Q: What is the target, and where does the binder sit?

A: The target is a NUDIX domain-containing protein from Planctomycetota. The site is a mostly helical surface near the end of its chain, mixing hydrophobic and charged side chains.

Q: Here is the target sequence: MWTLDHRVRVFVFQFVGPDPRYLLIRQKPRAEWPLGPVIGTVAINEHLDDTVYREVAAETGLRRAERVVDLSEPSKELFGELGLVEWPFAFHVAAGTDKPAEVKPGPMVGEWAWMNFEEAFQRVESRRDREALVRLQLRLAA

And here is the starting 79-residue minibinder: MGFDWKEFIELLIEIAEKLKKIFGPNNEKASKQLNALIKILKWIIDDSDDDDDEDTKDWLDIIPEVAMDILKEIIKKNQ

The predicted pose of the binder on its target:
Amino acid sequence: MWTLDHRVRVFVFQFVGPDPRYLLIRQKPRAEWPLGPVIGTVAINEHLDDTVYREVAAETGLRRAERVVDLSEPSKELFGELGLVEWPFAFHVAAGTDKPAEVKPGPMVGEWAWMNFEEAFQRVESRRDREALVRLQLRLAA
Amino acid sequence: MGFDWKEFIELLIEIAEKLKKIFGPNNEKASKQLNALIKILKWIIDDSDDDDDEDTKDWLDIIPEVAMDILKEIIKKNQ
């Protein structure tokens, strides 16, 4: 019997001047857990973009995006009869009155920080998140 | 003799600079993307020169691999 979980991985970013800054978060239980993108489970019958908005709002308090970008390379993993598909997105925070967007961390967020590309690339742990950040950085410069 | 990622990155920088001269005047988007790519490639070279630690960073090949994909895409779209 097969079960397949769907998750989004959301790279939240904003521009500070010409440069993108990326929001990385960590869940509360352990300070040693890695920083990473917003991760959320896709609910039954939920569209992926709705999951992105819901999870970003829940974890960060950020509710509006200039755009949500589909990064187009889902990952698939199988663990016996269990499968996981993760859908990568970027969430371009809607600019307010020319100041960095205010993060209101969700109750389970232990640490969060805005980082430039170099810092974010080094802080994420998975090879896939690093690849996604490089591709996103290059896409945003164009 | 192992694969020399630094030498490969230097080659990719050279290719990107040449593509910028070829396509950049008529394609501002490609020029900006190539400039960003060159900046990242140079950052990795500078960082690897300063970090001669015992363990090889297991992510050093990610940037060259993405760079090759981007360069191929730019060549394809501008031919």

How do they meet?

A: All structures and outcomes here are computed from models of the interface, not measured. On the binder's helix 2, Lys29 touches target Ala142, Leu37 and Ile40 meet Leu138, and Ile40 and Trp43 meet Phe117. On helix 3, Trp59, Ile62, Ile63 and Val66 add packing, while Asp61, Glu65 and Asp69 pair with target arginines. Residues numbered above 100 are always the target's.

Q: Round 1 changes glutamine 33 to isoleucine and alanine 36 to methionine, both on helix 2. What happens?

A: It scores above the start and becomes the running best. Both old residues only graze the target. Ile33 rests against Ala142, and the longer Met36 reaches Gln137, Leu138 and Ala141. Added hydrophobic packing probably helps, though neither mutation can be credited alone.

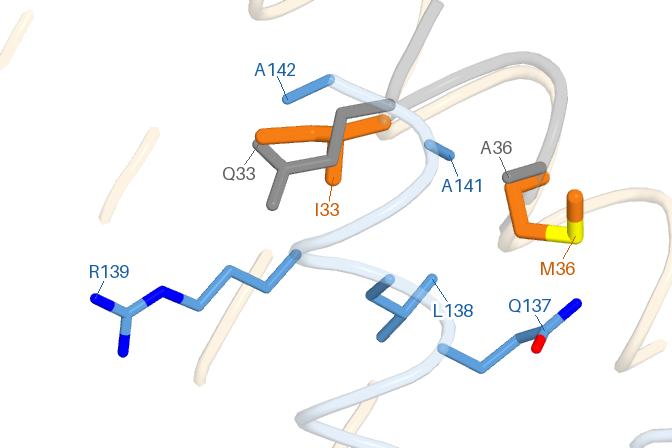
Alanine 36 to methionine and glutamine 33 to isoleucine near Leu138 and Ala142, with old side chains gray, new ones orange and target residues blue. Each close-up shows one of several predicted models, with close polar atoms joined by dashes; the text follows the consensus of the predictions, so the two can differ.

Q: What about leucine 37 to lysine, isoleucine 40 to phenylalanine and isoleucine 62 to valine?

A: Predicted binding is far weaker. The binder cannot be placed reliably, so new contacts are unknown. A charge and a bulky ring may both be unwelcome where Leu37 and Ile40 meet the hydrophobic Leu138.

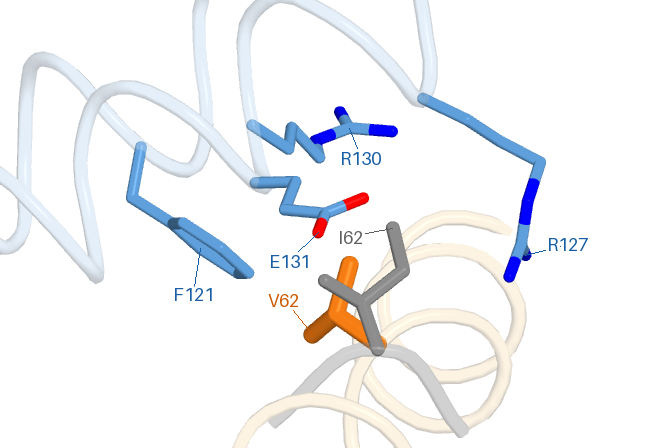
Isoleucine 62 to valine, overlaid on the earlier pose near Arg127, Arg130 and Glu131.

Q: And changing leucine 37, isoleucine 62 and isoleucine 70 each to valine?

A: That scores below the running best. Positions 37 and 70 still touch Leu138, and position 62 keeps Arg127, Arg130 and Glu131 while adding Phe121. Shorter side chains may fit less snugly, and binder Glu65 now lies near the like-charged Glu131.

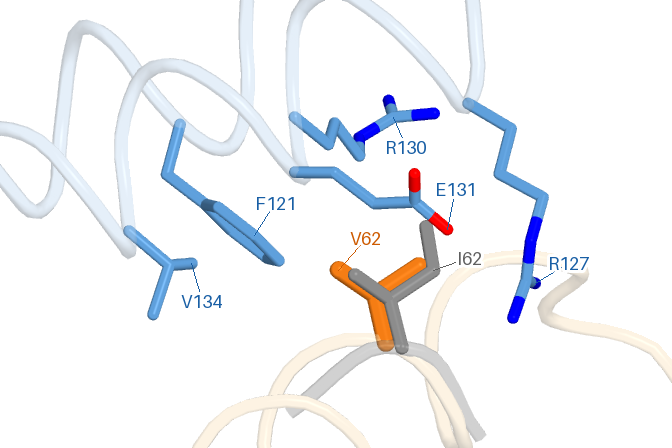
Isoleucine 62 to valine beside Phe121, Arg127, Arg130 and Glu131.

Q: Round 4 takes aspartate 61 to glycine and aspartate 69 to glutamate, on helix 3. How does it fare?

A: It is predicted to bind more weakly. Glu69 keeps the salt bridge to Arg135 and adds one to the target's Lys76, but position 61 loses its bridge to Arg127. That loss, or glycine's tendency to loosen helices, may outweigh the gain.

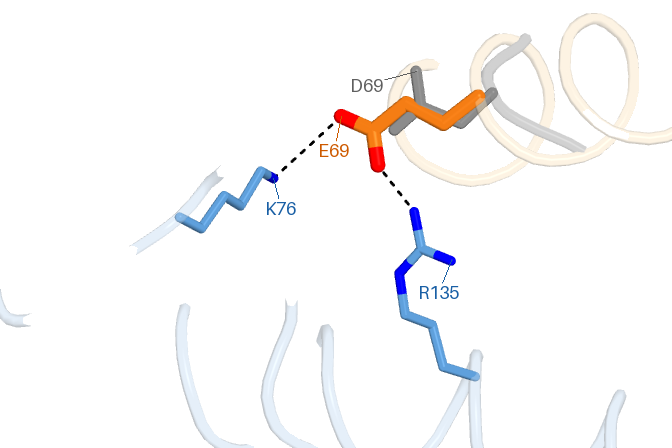
Aspartate 69 to glutamate with target Lys76 and Arg135.

Q: What comes of isoleucine 33 to threonine, methionine 36 to glutamate and isoleucine 62 to valine?

A: The variant scores far below the running best. The binder sits differently, and all three positions lose steady contact. Polar replacements at 33 and 36 plausibly suit the hydrophobic patch of Leu138, Ala141 and Ala142 poorly.

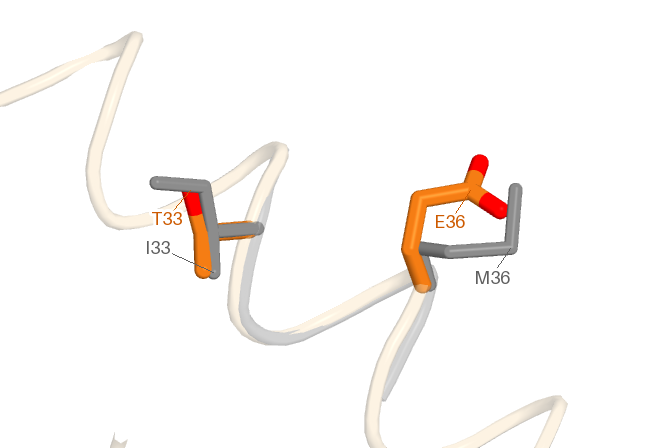
Methionine 36 to glutamate and isoleucine 33 to threonine, with the old binder overlaid on the new pose.

Q: How about leucine 37 to methionine with tryptophan 43 to tyrosine?

A: Binding is expected to be much weaker, and no dependable pose emerges. Trp43 spans Phe117, Glu118, Phe121 and Gln122, which a smaller ring may cover less well, but replacing Leu37 against Leu138 could also matter.

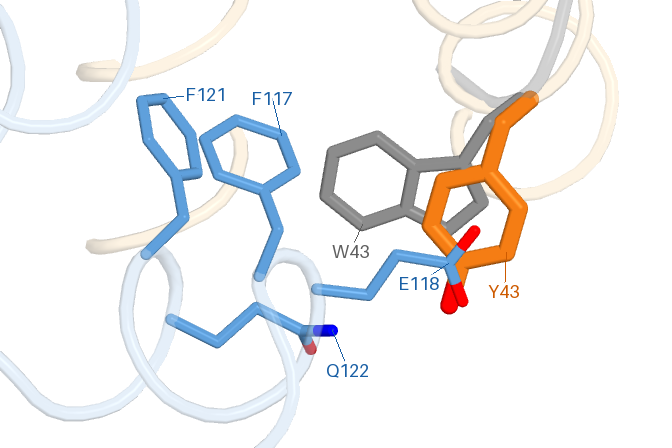
Tryptophan 43 to tyrosine, overlaid on the earlier pose near Phe117 and Phe121.

Q: Round 7 changes methionine 36 to tryptophan and tryptophan 43 to lysine. What follows?

A: It scores far below the running best. The binder shifts, and neither position holds on to the target. Lysine offers charge in place of a broad ring against two phenylalanines, and tryptophan may be too bulky beside Leu138.

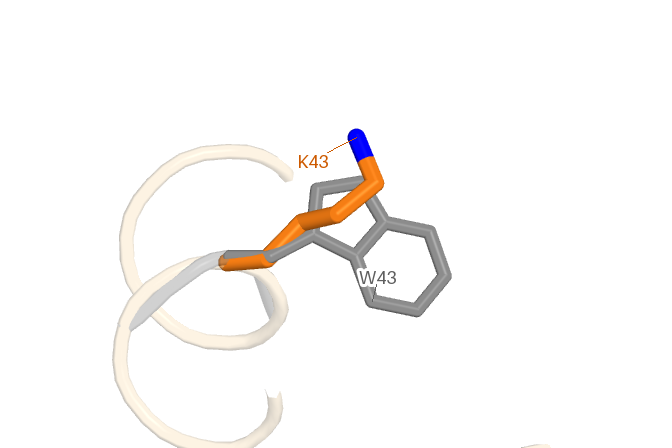
Tryptophan 43 to lysine, with the old binder overlaid on the new pose.

Q: And isoleucine 40 to aspartate with aspartate 69 to histidine?

A: This pair is predicted to bind far more weakly. In the altered pose, position 40 leaves Phe117 and Leu138, and position 69 loses its bridge to Arg135. Burying an acid between hydrophobic residues is probably costly, and histidine lacks the negative charge that attracts arginine.

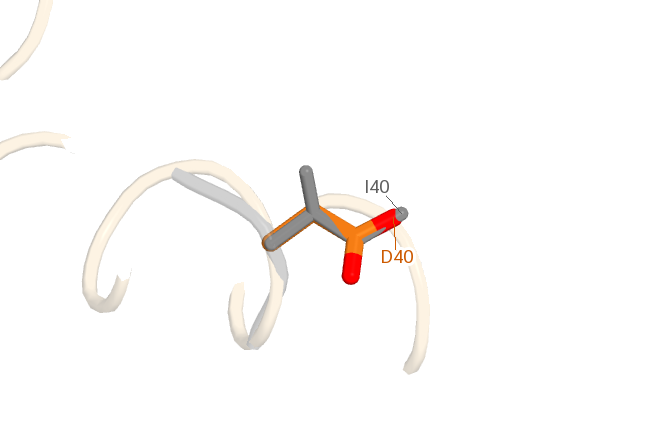
Isoleucine 40 to aspartate, with the old binder overlaid on the new pose.

Q: What do isoleucine 40 to tryptophan and tryptophan 43 to histidine do?

A: Together they score far below the running best. The pose changes, and both helix 2 positions lose their contacts around Phe117. Tryptophan may crowd position 40, while histidine offers less hydrophobic surface at 43.

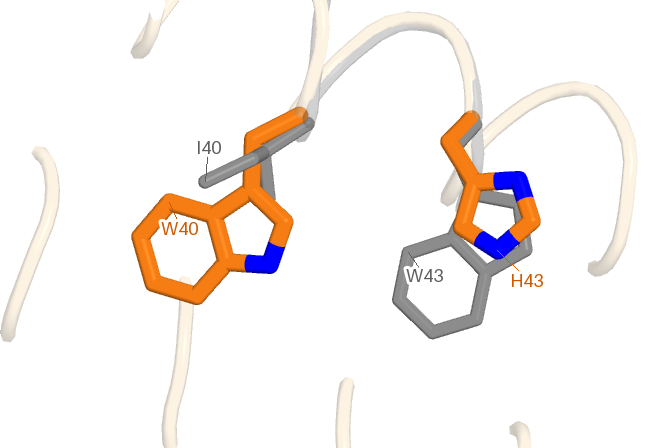
Tryptophan 43 to histidine and isoleucine 40 to tryptophan, with the old binder overlaid on the new pose.

Q: Round 10 brings lysine 32 to asparagine, tryptophan 59 to tyrosine and isoleucine 70 to valine. The result?

A: It scores above the running best, and all three mutations carry forward. Tyr59 keeps tryptophan's contacts with Phe121 and Arg130 and adds Gln122, which may suit its polar edge. Position 32 still meets Ala142, while Val70 nearly loses Leu138. Their separate contributions are unknown.

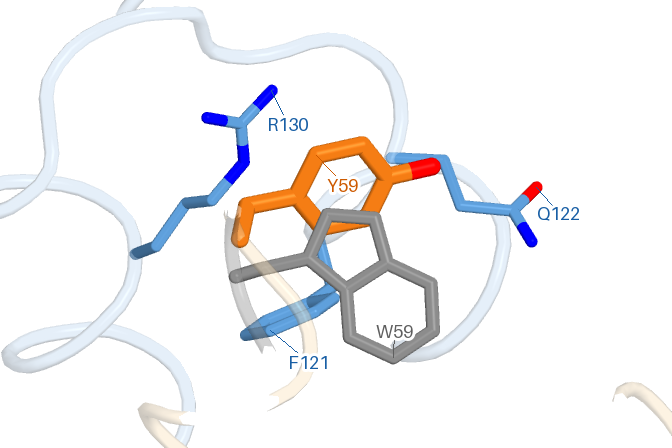
Tryptophan 59 to tyrosine beside Phe121, Gln122 and Arg130.

Q: What about asparagine 32 to arginine and glutamate 65 to leucine?

A: The variant scores about level with the running best and is not kept. Arg32 retains the Ala142 contact and adds hydrogen bonds to the backbone of Ala141 and Ala142, while Leu65 gives up the bridge to Arg127. Gain and loss may cancel.

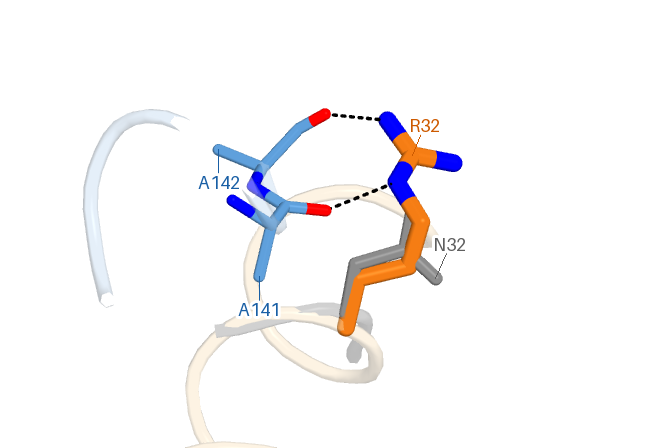
Asparagine 32 to arginine beside Ala141 and Ala142.

Q: And tryptophan 43 to phenylalanine with aspartate 61 to threonine?

A: Modelled binding is much weaker. Phe43 touches the same four residues as tryptophan, though perhaps over less area. Thr61 merely brushes Arg127 instead of forming a salt bridge, and packing shifts elsewhere. The contacts do not fully explain so large a drop.

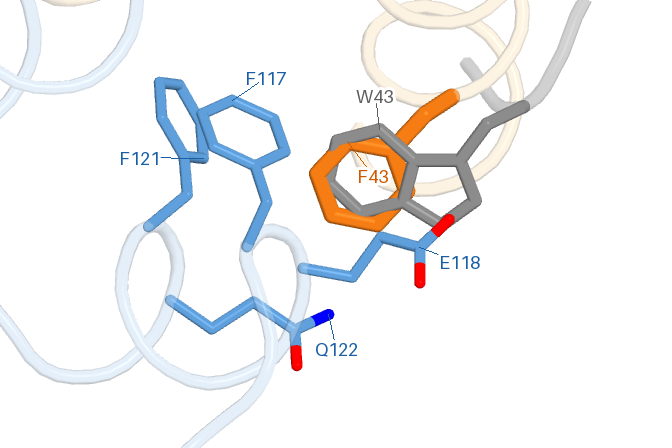
Tryptophan 43 to phenylalanine against Phe117, Glu118, Phe121 and Gln122.

Q: Round 13 has leucine 37 to serine, isoleucine 63 to tyrosine and aspartate 69 to tryptophan. Where does it score?

A: Far below the running best, with no trustworthy placement. The old residues meet Leu138, Phe121 and Arg135 respectively, so lost packing, crowding and a missing salt bridge are all possible causes.

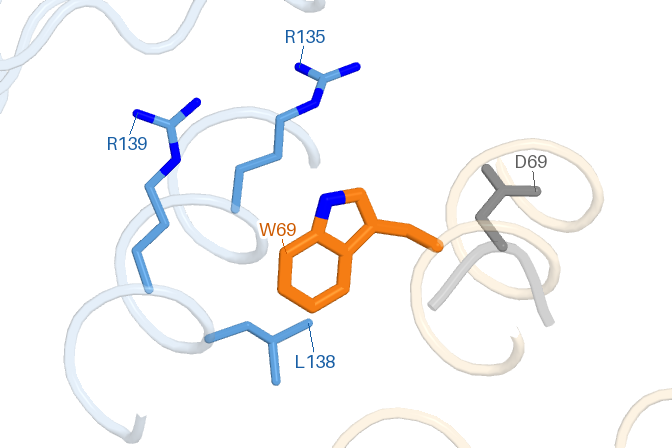
Aspartate 69 to tryptophan near Arg135, Leu138 and Arg139.

Q: How about leucine 37 to phenylalanine, tyrosine 59 to phenylalanine and valine 66 to threonine?

A: The design is predicted to bind far more weakly, and its pose is uncertain. Position 37 gains bulk beside Leu138, position 59 loses its hydroxyl, and position 66 gains one where valine meets Val134 and Arg135. Any of these could contribute.

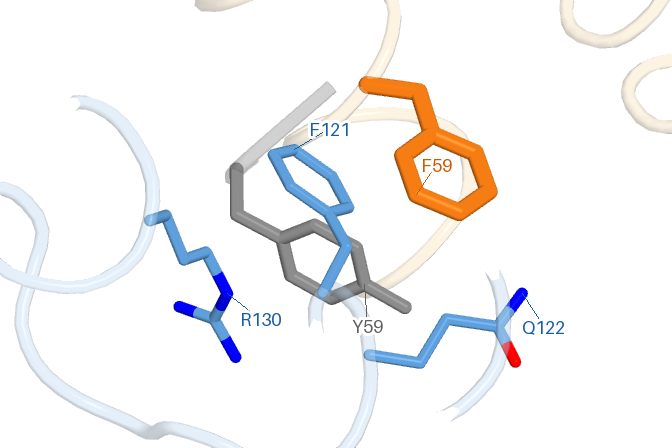
Tyrosine 59 to phenylalanine, overlaid on the earlier pose near Phe121, Gln122 and Arg130.

Q: Round 15 changes phenylalanine 3 to glutamate, aspartate 47 to leucine and tyrosine 59 to methionine. What happens?

A: It scores above the running best and replaces it. Met59 keeps tyrosine's three partners, Leu47 newly grazes Gln122, and position 3, on helix 1, stays off the interface. Ile62 gains Phe121 and Ile63 gains Val134, although Ile62 loses Arg130 and Asp61 loses its salt bridge. Flexible methionine may let helix 3 settle better, but its effect is not isolated.

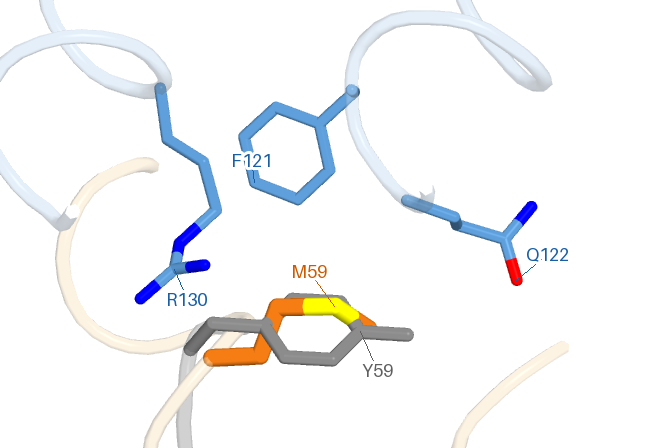
Tyrosine 59 to methionine beside Phe121, Gln122 and Arg130.

Q: And leucine 47 to alanine, glutamate 65 to lysine and valine 66 to alanine?

A: Predicted binding weakens sharply. Lys65 puts a positive charge beside Arg127 in place of a salt bridge, Ala66 loses most of valine's packing, and Ala47 leaves Gln122. New bridges from binder Asp55 to Arg130 and Asp58 to Arg127 apparently cannot compensate.

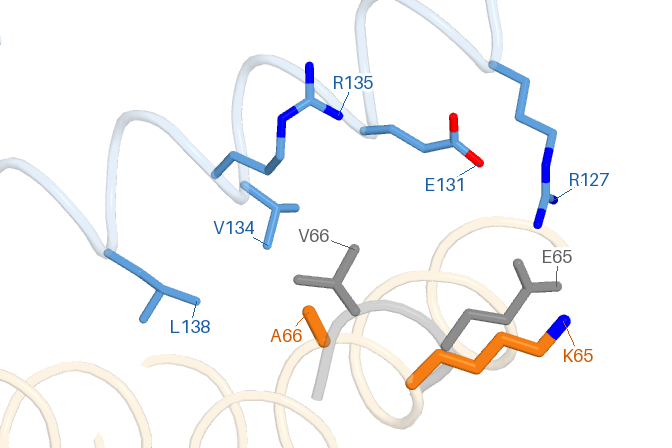
Valine 66 to alanine and glutamate 65 to lysine near Arg127, Val134 and Arg135.

Q: Which design is best overall?

A: The one from round 15, which scores far above the start and has a confidently predicted interface. It carries Glu3, Asn32, Ile33, Met36, Leu47, Met59 and Val70.

Its sequence is: MGEDWKEFIELLIEIAEKLKKIFGPNNEKASNILNMLIKILKWIIDLSDDDDDEDTKDMLDIIPEVAMDVLKEIIKKNQ

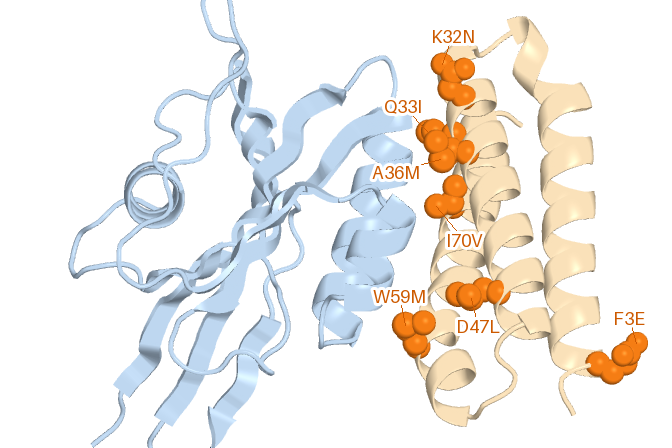
The final complex, with the target pale blue, the binder pale orange and side chains that differ from the start as orange spheres.

Q: So what does this target want from a binder?

A: The predictions favor a hydrophobic face across two helices. On helix 2, that means Ile33, Met36 and Leu37 over the patch from Leu138 to Ala142, Ile40 against Phe117, and the broad Trp43 across Phe117 and Phe121. On helix 3, they favor the nonpolar Met59, Ile62, Ile63 and Val66 around Phe121 and Val134, with acids at 65 and 69 facing Arg127 and Arg135. Position 32 appears tolerant, and an individual bridge to Arg127 can be lost when other contacts are gained.

They disfavor replacing Trp43, putting charge or bulky rings at 36, 37 or 40, making Val66 smaller or polar, and placing a positive charge beside Arg127. Because these mutations all come in combinations, each warning is an inference.